Fitting a minibinder to a Gp49-like protein

The target was a phage-derived Gp49-like protein from Bacteroidota, or possibly one domain of it: MSKFALKDIESINGKQTFNQLEVNGQKQLDNFEADLSDTTYISEFKTLLTYMEYIANNKTLPQTKFKDITPKKQKVKEYEFKSKHLRVYAIQQINGKIIILGGFKNNQKEDIKRFRSLKKQYLDSLIPKKK

The starting design was a minibinder of 65 residues: NDDDDDGGYSKEEVLRQNIEFAVFMFELFVKRVRAIIAAGEGDVRAQIREALQDFLNLVPNVFSQ

In silico complex, binder last:
């Protein structure tokens, strides 16, 4: 059974709160950054952090950079932050967003499935169980 | 290409959004430079050069999408 927590994203300062999901002690955005740290993609990752901070300050970006990907009839909004090779997926929270995971564009279909599975598991974990 | 394929915003609005974001990036760079000068620690010129290089490395990512 997965344990979930919300953790700060230290580099994002704004009017909206950005958190990252922690799954069984694993901080999803920090771990993605660590995977990229020795690669040429770290520059794109830092650009994505800047997009998140810009959005956290109630600004708008073109859909090539920031897109609402929420399916019909879903109550909790879903978003993607986009660079040439990278995708970071988030859900809406009260006055902010929660980063769920990041990955490469070329694995997008599988990553969206993982993202939506984690979204469901996290949201279900917030519901008190009946006796 | 990217503007028309993604939909949602006109080409003029996309340009405005990108310019406004570029200004935001520049403001972050200026803020970093001011902090380096205020701290006055170590090789200030090298730190400013690094900040500029970091900023210039990020700019192409914004316009390559």
């Amino acid at each position: 059974m997965s344990k979930f927590a919300l953790k700060d994203i230290e580099s994002i300062n704004g009017k909206q709160t950005f958190n990252q999901l922690e799954v069984n002690g694993q901080k999803q955005l920090d771990n993605f950054e660590a995977d990229l740290s020795d690669t040429t993609y770290i520059s794109e990752f830092k650009t994505l952090l800047t997009y998140m901070e810009y959005i956290a300050n109630n600004k708008t970006l073109p859909q090539t950079k920031f897109k609402d990907i929420t399916p019909k009839k879903q109550k909790v909004k879903e978003y993607e932050f986009k660079s040439k090779h990278l995708r970071v997926y988030a859900i809406q929270q009260i006055n902010g967003k929660i980063i769920i995971l990041g990955g490469f564009k070329n694995n997008q279909k599988e990553d969206i499935k993982r993202f939506r599975s984690l979204k469901k598991q996290y949201l279900d974990s917030l519901i008190p169980k009946k006796k | 290409n990217d503007d028309d394929d993604d939909g949602g915003y006109s080409k003029e609005e996309v340009l405005r959004q990108n310019i406004e974001f570029a200004v935001f990036m520049f403001e972050l760079f200026v803020k970093r430079v001011r902090a380096i000068i205020a701290a006055g620690e170590g090789d200030v010129r090298a730190q400013i050069r690094e900040a500029l290089q970091d900023f210039l490395n990020l700019v192409p990512n914004v316009f390559s999408q």

The site comprised a target helix running through Ser43, Thr47, Thr50, Tyr51 and Tyr54, the following loop from Thr60 to Lys65, and a patch around Lys82. The binder laid two helices against it, the first facing the tyrosines and the loop, the second reaching Ser43 and Thr47. Every structure and binding effect described here was computed, and none was measured.

The first round changed Leu58 to Gln in the binder's second helix, where the leucine rested against the target's Ser43. The variant was predicted to be a stronger binder than the starting design and was carried forward. The glutamine lay along the target's Lys46 and Thr47 and hydrogen-bonded to Thr50, while binder Asp54 gained a salt bridge to Lys46. A longer, unbranched side chain probably reached this stretch of helix more easily.

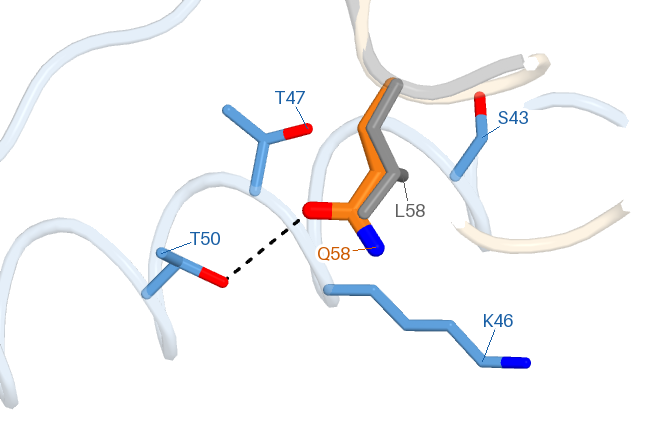
Leu58 to Gln beside target Ser43, Lys46, Thr47 and Thr50, with the old side chain in gray, the new one in orange and target residues in blue. These views use one predicted model apiece and draw its polar contacts as dashes; the description keeps to bonds found in a majority of the models.

Next came Leu28 to Trp, in the first helix, where the leucine leaned on the target's Glu53. In the model this swap seemed to hurt binding, and it was dropped. The indole hydrogen-bonded to Glu53, but an exposed bond competing with water may have been poor compensation for the leucine's fit.

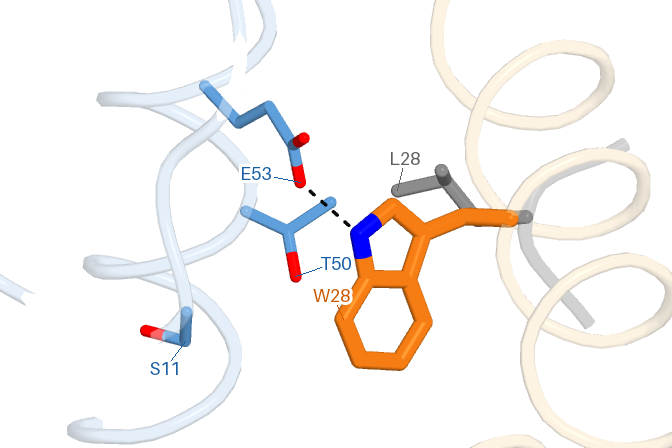
Leu28 to Trp with target Ser11, Thr50 and Glu53.

The following round changed Phe21 to Trp. This first-helix residue sat among the target's Thr50, Tyr51, Tyr54 and Leu61, its backbone hydrogen-bonded to Tyr54. Predicted affinity fell steeply against the best design so far. No reliable bound arrangement emerged, which suggested that the hollow had no room for a double ring.

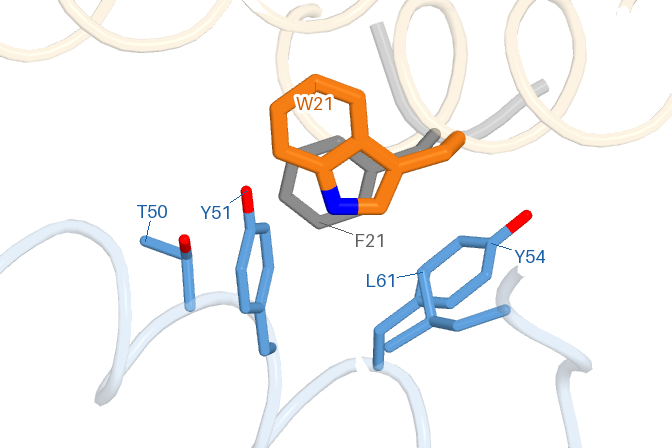
Phe21 to Trp with target Thr50, Tyr51, Tyr54 and Leu61.

The same hollow was the setting for Phe21 to Leu. This swap appeared favorable to predicted binding, and the variant became the best design so far. Leucine gave up the target's Thr50, kept Tyr51, Tyr54 and Leu61, and added Lys65. Together with the tryptophan result, this implied a pocket better suited to a compact hydrophobic group than to a large ring.

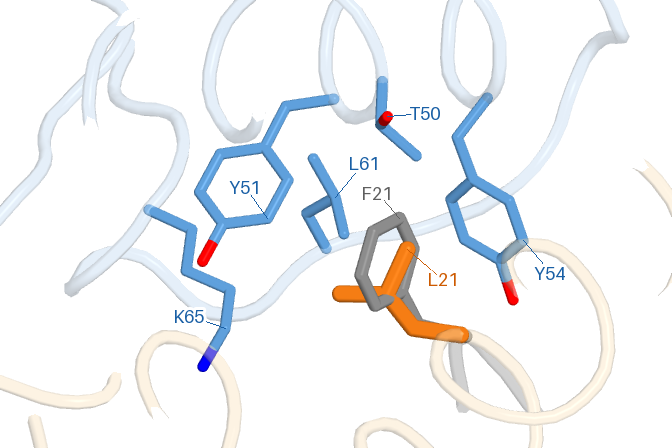
Phe21 to Leu with target Thr50, Tyr51, Tyr54, Leu61 and Lys65.

Val62 to Ala altered a second-helix residue whose backbone hydrogen-bonded to the target's Lys65. The variant was a weaker predicted binder than the best design so far and was set aside. The backbone bond survived, although binder Gln58 lost touch with the target's Lys46. The contacts offered no clear explanation.

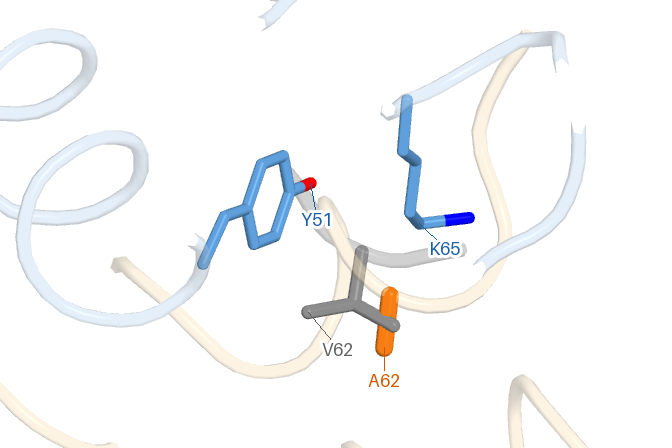
Val62 to Ala with target Tyr51 and Lys65.

One round combined Asp5 to His, Phe24 to Leu and Met25 to Arg. Asp5, in the binder's opening loop, grazed the target's Gln63 and Thr64. In the first helix, Phe24 covered target Thr50, Glu53 and Tyr54, and Met25 touched Thr50. The set seemed to hurt modelled binding badly, and the complex could not be placed with confidence. Shrinking the ring or introducing a charge beside it might have been responsible, but the swaps could not be separated.

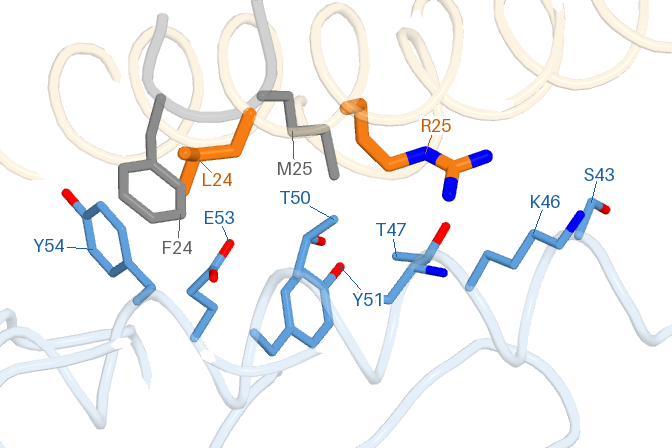
Phe24 to Leu and Met25 to Arg along the target helix, including Thr50, Tyr51, Glu53 and Tyr54.

Asn18 to Trp replaced a first-helix amide that hydrogen-bonded to the target's Lys65. Computed affinity moved sharply downward, and the asparagine stayed. Tryptophan rested on the target's Pro62 and made no bond to the lysine. A lysine's ammonium group needs an acceptor, so the small amide oxygen was probably worth more than added nonpolar surface.

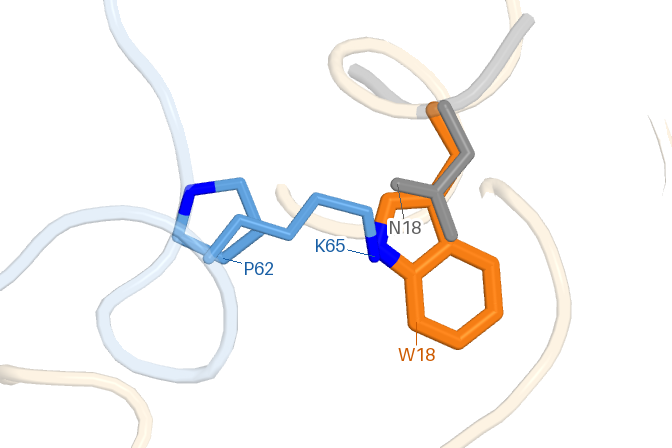
Asn18 to Trp with target Pro62 and Lys65.

In the second helix, Asn61 to Asp changed a residue that lay against the target's Thr47 and hydrogen-bonded to it. Placed in the best design so far, the swap looked unfavorable to predicted binding. Aspartate only brushed target Thr47 and Tyr51. Although similar in shape to asparagine, it could not donate a hydrogen bond, and its charge may have been unwelcome near the target's Glu44.

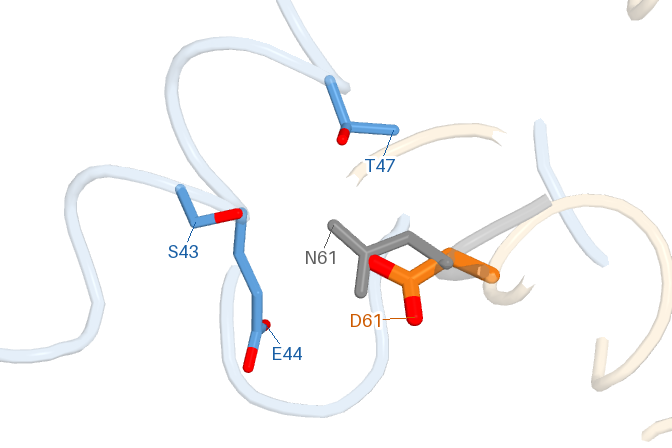
Asn61 to Asp with target Ser43, Glu44 and Thr47.

Phe24 to Glu exchanged the ring that lay over the target's Thr50, Glu53 and Tyr54. The result was a far weaker predicted binder, and it was discarded. Glutamate still touched Tyr54 and formed a salt bridge with the target's Lys59, but it lost Thr50 and Glu53, and binder Leu28 also slipped off Glu53. An ion pair apparently could not replace a broad nonpolar face, especially next to another acid.

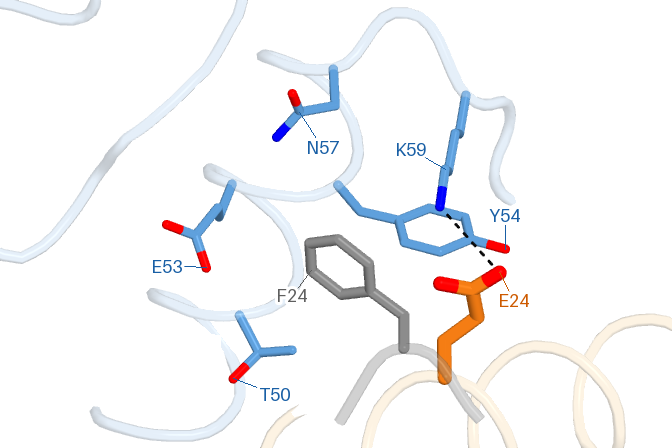
Phe24 to Glu with target Thr50, Glu53, Tyr54, Asn57 and Lys59.

Glu20 to Met, Asn57 to Met and Gln58 to Thr came together. Glu20 and Asn57 skimmed the target's Tyr54 and Ser43 respectively, while Gln58 lay on Lys46 and Thr47 and bonded to Thr50. In the calculation the combination seemed to hurt binding, and none of it was kept. Met20 stayed marginal, and Met57 settled on target Ser43 and Lys46. Thr58 held its packing and made a backbone bond to Thr47, but the bond to Thr50 vanished, as did Phe24's contact there. Poorer coverage of Thr50 was a possible cause, though no single swap could be blamed.

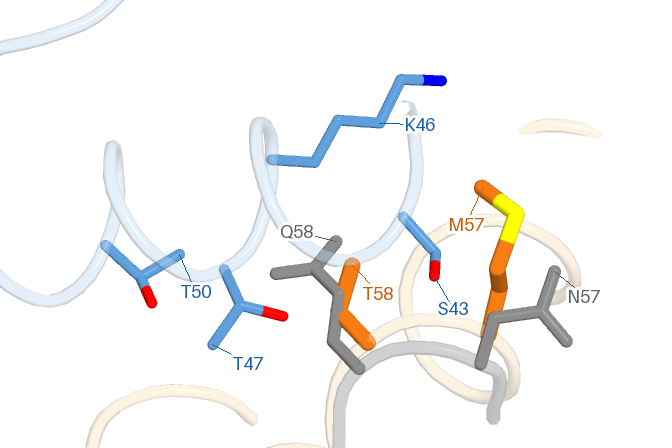
Gln58 to Thr and Asn57 to Met with target Ser43, Lys46, Thr47 and Thr50.

Another round joined Gln17 to Met, Asn57 to Asp and Pro60 to Lys. Gln17, in the first helix, touched the target's Pro62. In the second helix, Asn57 skimmed target Ser43 and Pro60 had no lasting partner. Predicted affinity moved upward, and all three swaps entered the best design so far. Met17 spanned target Thr60 and Pro62, Asp57 rested on Ser43, and Lys60 remained free. Binder Asp6 also settled on target Pro62 and Gln63, bonding to the latter's backbone. Better nonpolar coverage of that loop, or removal of a helix-straining proline, might have helped, but the credit belonged to the group.

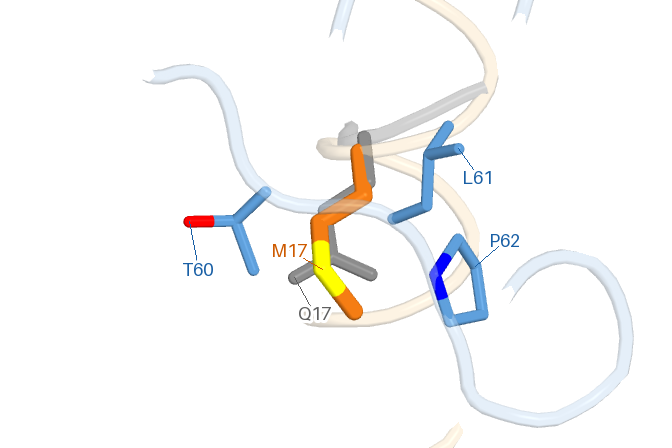
Gln17 to Met with target Thr60, Leu61 and Pro62.

Asn61 to Gln lengthened the amide that now bonded to the target's Thr47 and the backbone of Ser43. The swap appeared inconsequential for predicted binding and was not adopted. Glutamine bonded to both residues and touched the target's Glu44, while a few contacts elsewhere lapsed. Set beside the aspartate result, this suggested that a neutral amide mattered more than its exact length.

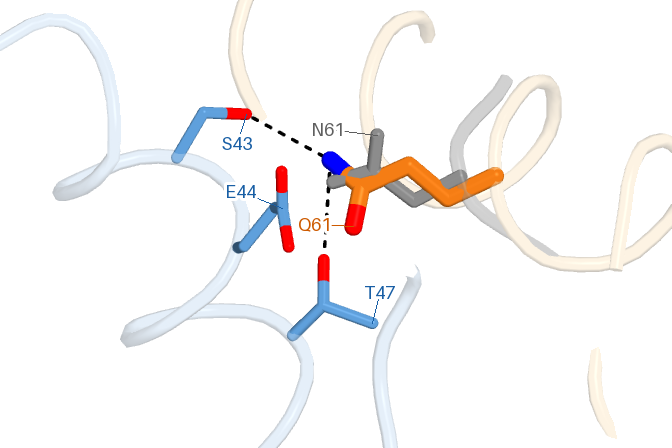
Asn61 to Gln with target Ser43, Glu44 and Thr47.

Leu21 to Pro, Asp54 to Glu and Val62 to Asn were then made at once. Leu21 filled the hollow by the target's tyrosines, Asp54 paired with target Lys46, and Val62 lay on target Lys65 and bonded to it through the backbone. The variant was a much weaker predicted binder, with no dependable bound structure. Proline could have both distorted the first helix and underfilled the hollow, although the other swaps may have contributed.

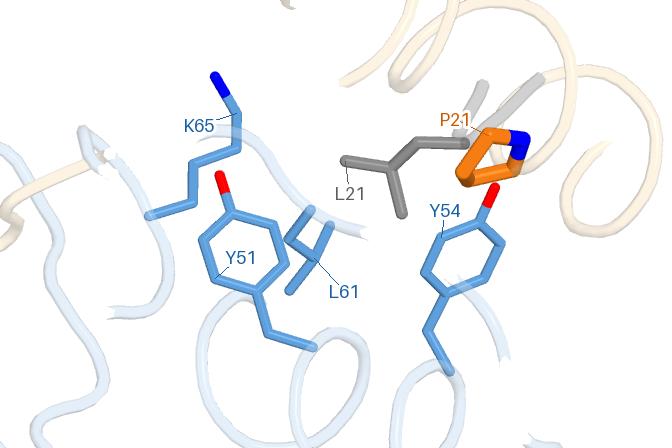
Leu21 to Pro, with the variant laid onto the earlier design's pose beside target Tyr51, Tyr54, Leu61 and Lys65.

Glu20 to Leu altered a first-helix residue that just brushed the target's Tyr54. It seemed not to matter for modelled binding, and the glutamate stayed. Leucine made equally little contact, so this position probably lay too far out for hydrophobicity to count.

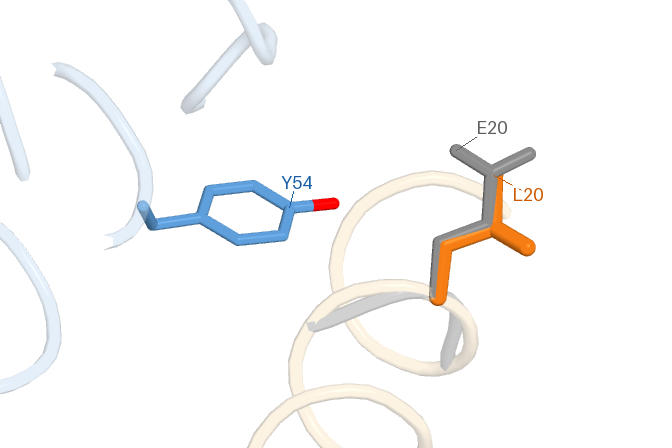
Glu20 to Leu with target Tyr54.

In the opening loop, Asp5 to Leu changed a residue that grazed the target's Gln63. Computed affinity hardly moved, and the swap was left out. Leucine only grazed Gln63 too, consistent with a position facing mostly water.

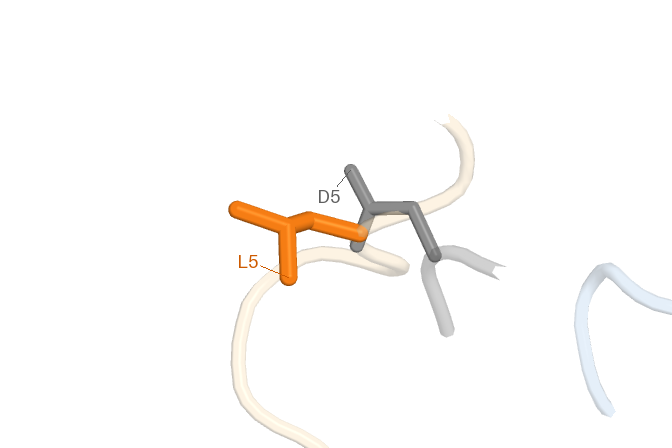
Asp5 to Leu, with no target residue close enough to be drawn.

Asp2 to Tyr lay nearer the binder's tip, where the aspartate had no persistent target contact. The swap looked immaterial to predicted binding and was not kept. Tyrosine found no steady partner either, presumably being too remote from the site.

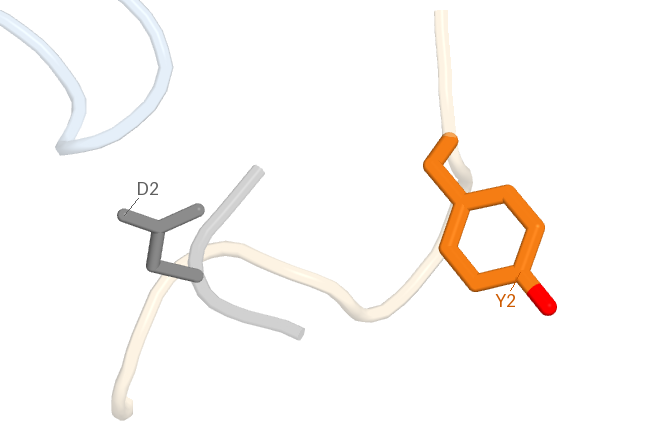
Asp2 to Tyr, with the old binder laid onto the new pose and no target residue close enough to be drawn.

Glu41 to Lys, Gln58 to Met and Ser64 to Ala shared a round. Only Gln58 had regular contacts, lying on the target's Thr47 and bonding to Thr50. The variant was predicted to bind comparably to the best design so far, which remained in place. Lys41 and Ala64 stayed clear of the target, while Met58 lost the hydrogen bond but covered Lys46 as well as Thr47. Reach and packing might therefore have substituted for that bond, assuming the other swaps were neutral.

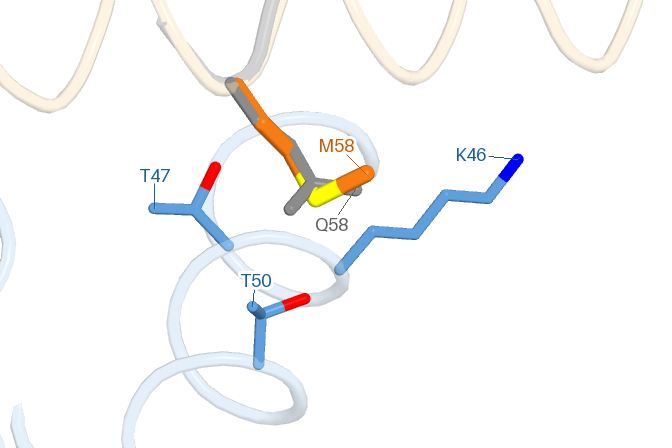
Gln58 to Met with target Lys46, Thr47 and Thr50.

Asp3 to Ile, Asp6 to Glu and Leu21 to Asp were also combined. Asp3 had no stable partner, Asp6 held the target's Pro62 and Gln63, and Leu21 nestled among target Tyr51, Tyr54, Leu61 and Lys65. The set seemed to damage predicted binding severely and yielded no trustworthy complex. Burying a carboxylate in the hydrophobic hollow was the likeliest cause, though it was not tested alone.

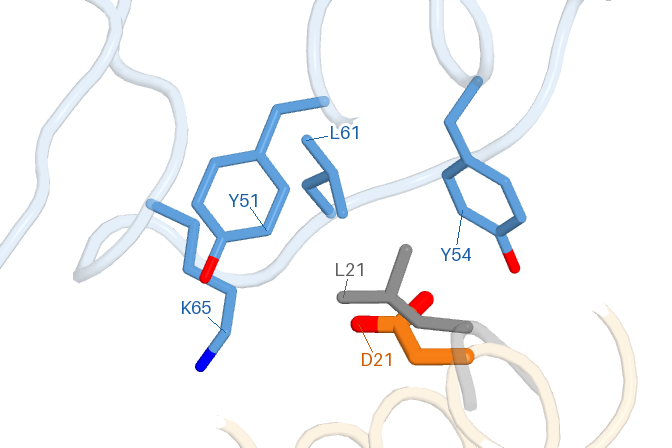
Leu21 to Asp, with the variant laid onto the earlier design's pose beside target Tyr51, Tyr54, Leu61 and Lys65.

The best design overall carried Gln17 to Met, Phe21 to Leu, Asn57 to Asp, Leu58 to Gln and Pro60 to Lys. It had a confidently modelled interface and was predicted to bind far better than the start. Its sequence was: NDDDDDGGYSKEEVLRMNIELAVFMFELFVKRVRAIIAAGEGDVRAQIREALQDFLDQVKNVFSQ

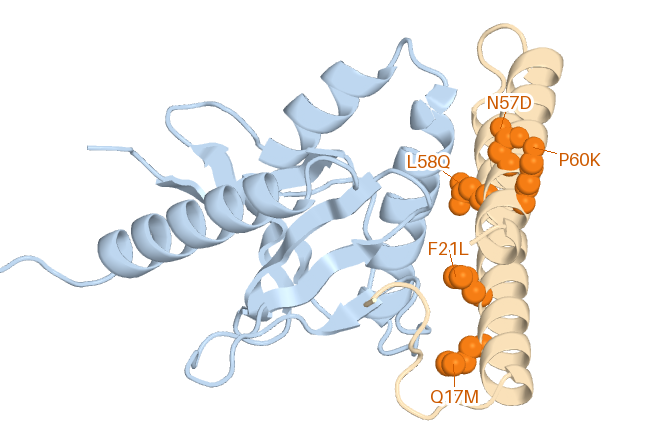
The final complex, with the target in pale blue, the binder in pale orange and side chains that differ from the start as orange spheres.

For this target, the predictions favored a closely fitted hydrophobic center: a compact leucine at binder position 21 against the target's Tyr51, Tyr54 and Leu61, a phenylalanine at 24 over Thr50 and Tyr54, and a leucine at 28 on Glu53. Around it they favored asparagine at 18 and valine at 62 for the target's Lys65, a neutral amide at 61 for Ser43 and Thr47, and a long, unbranched side chain at 58. Binder Met17 and Asp6 on the target loop, and Asp54 paired with Lys46, accompanied the best design without being tested singly, while positions 2, 5 and 20 tolerated the swaps tried. The predictions weighed against tryptophan at 18, 21 or 28, acids at 24 or 61, alanine at 62 and, less certainly, proline or aspartate at 21.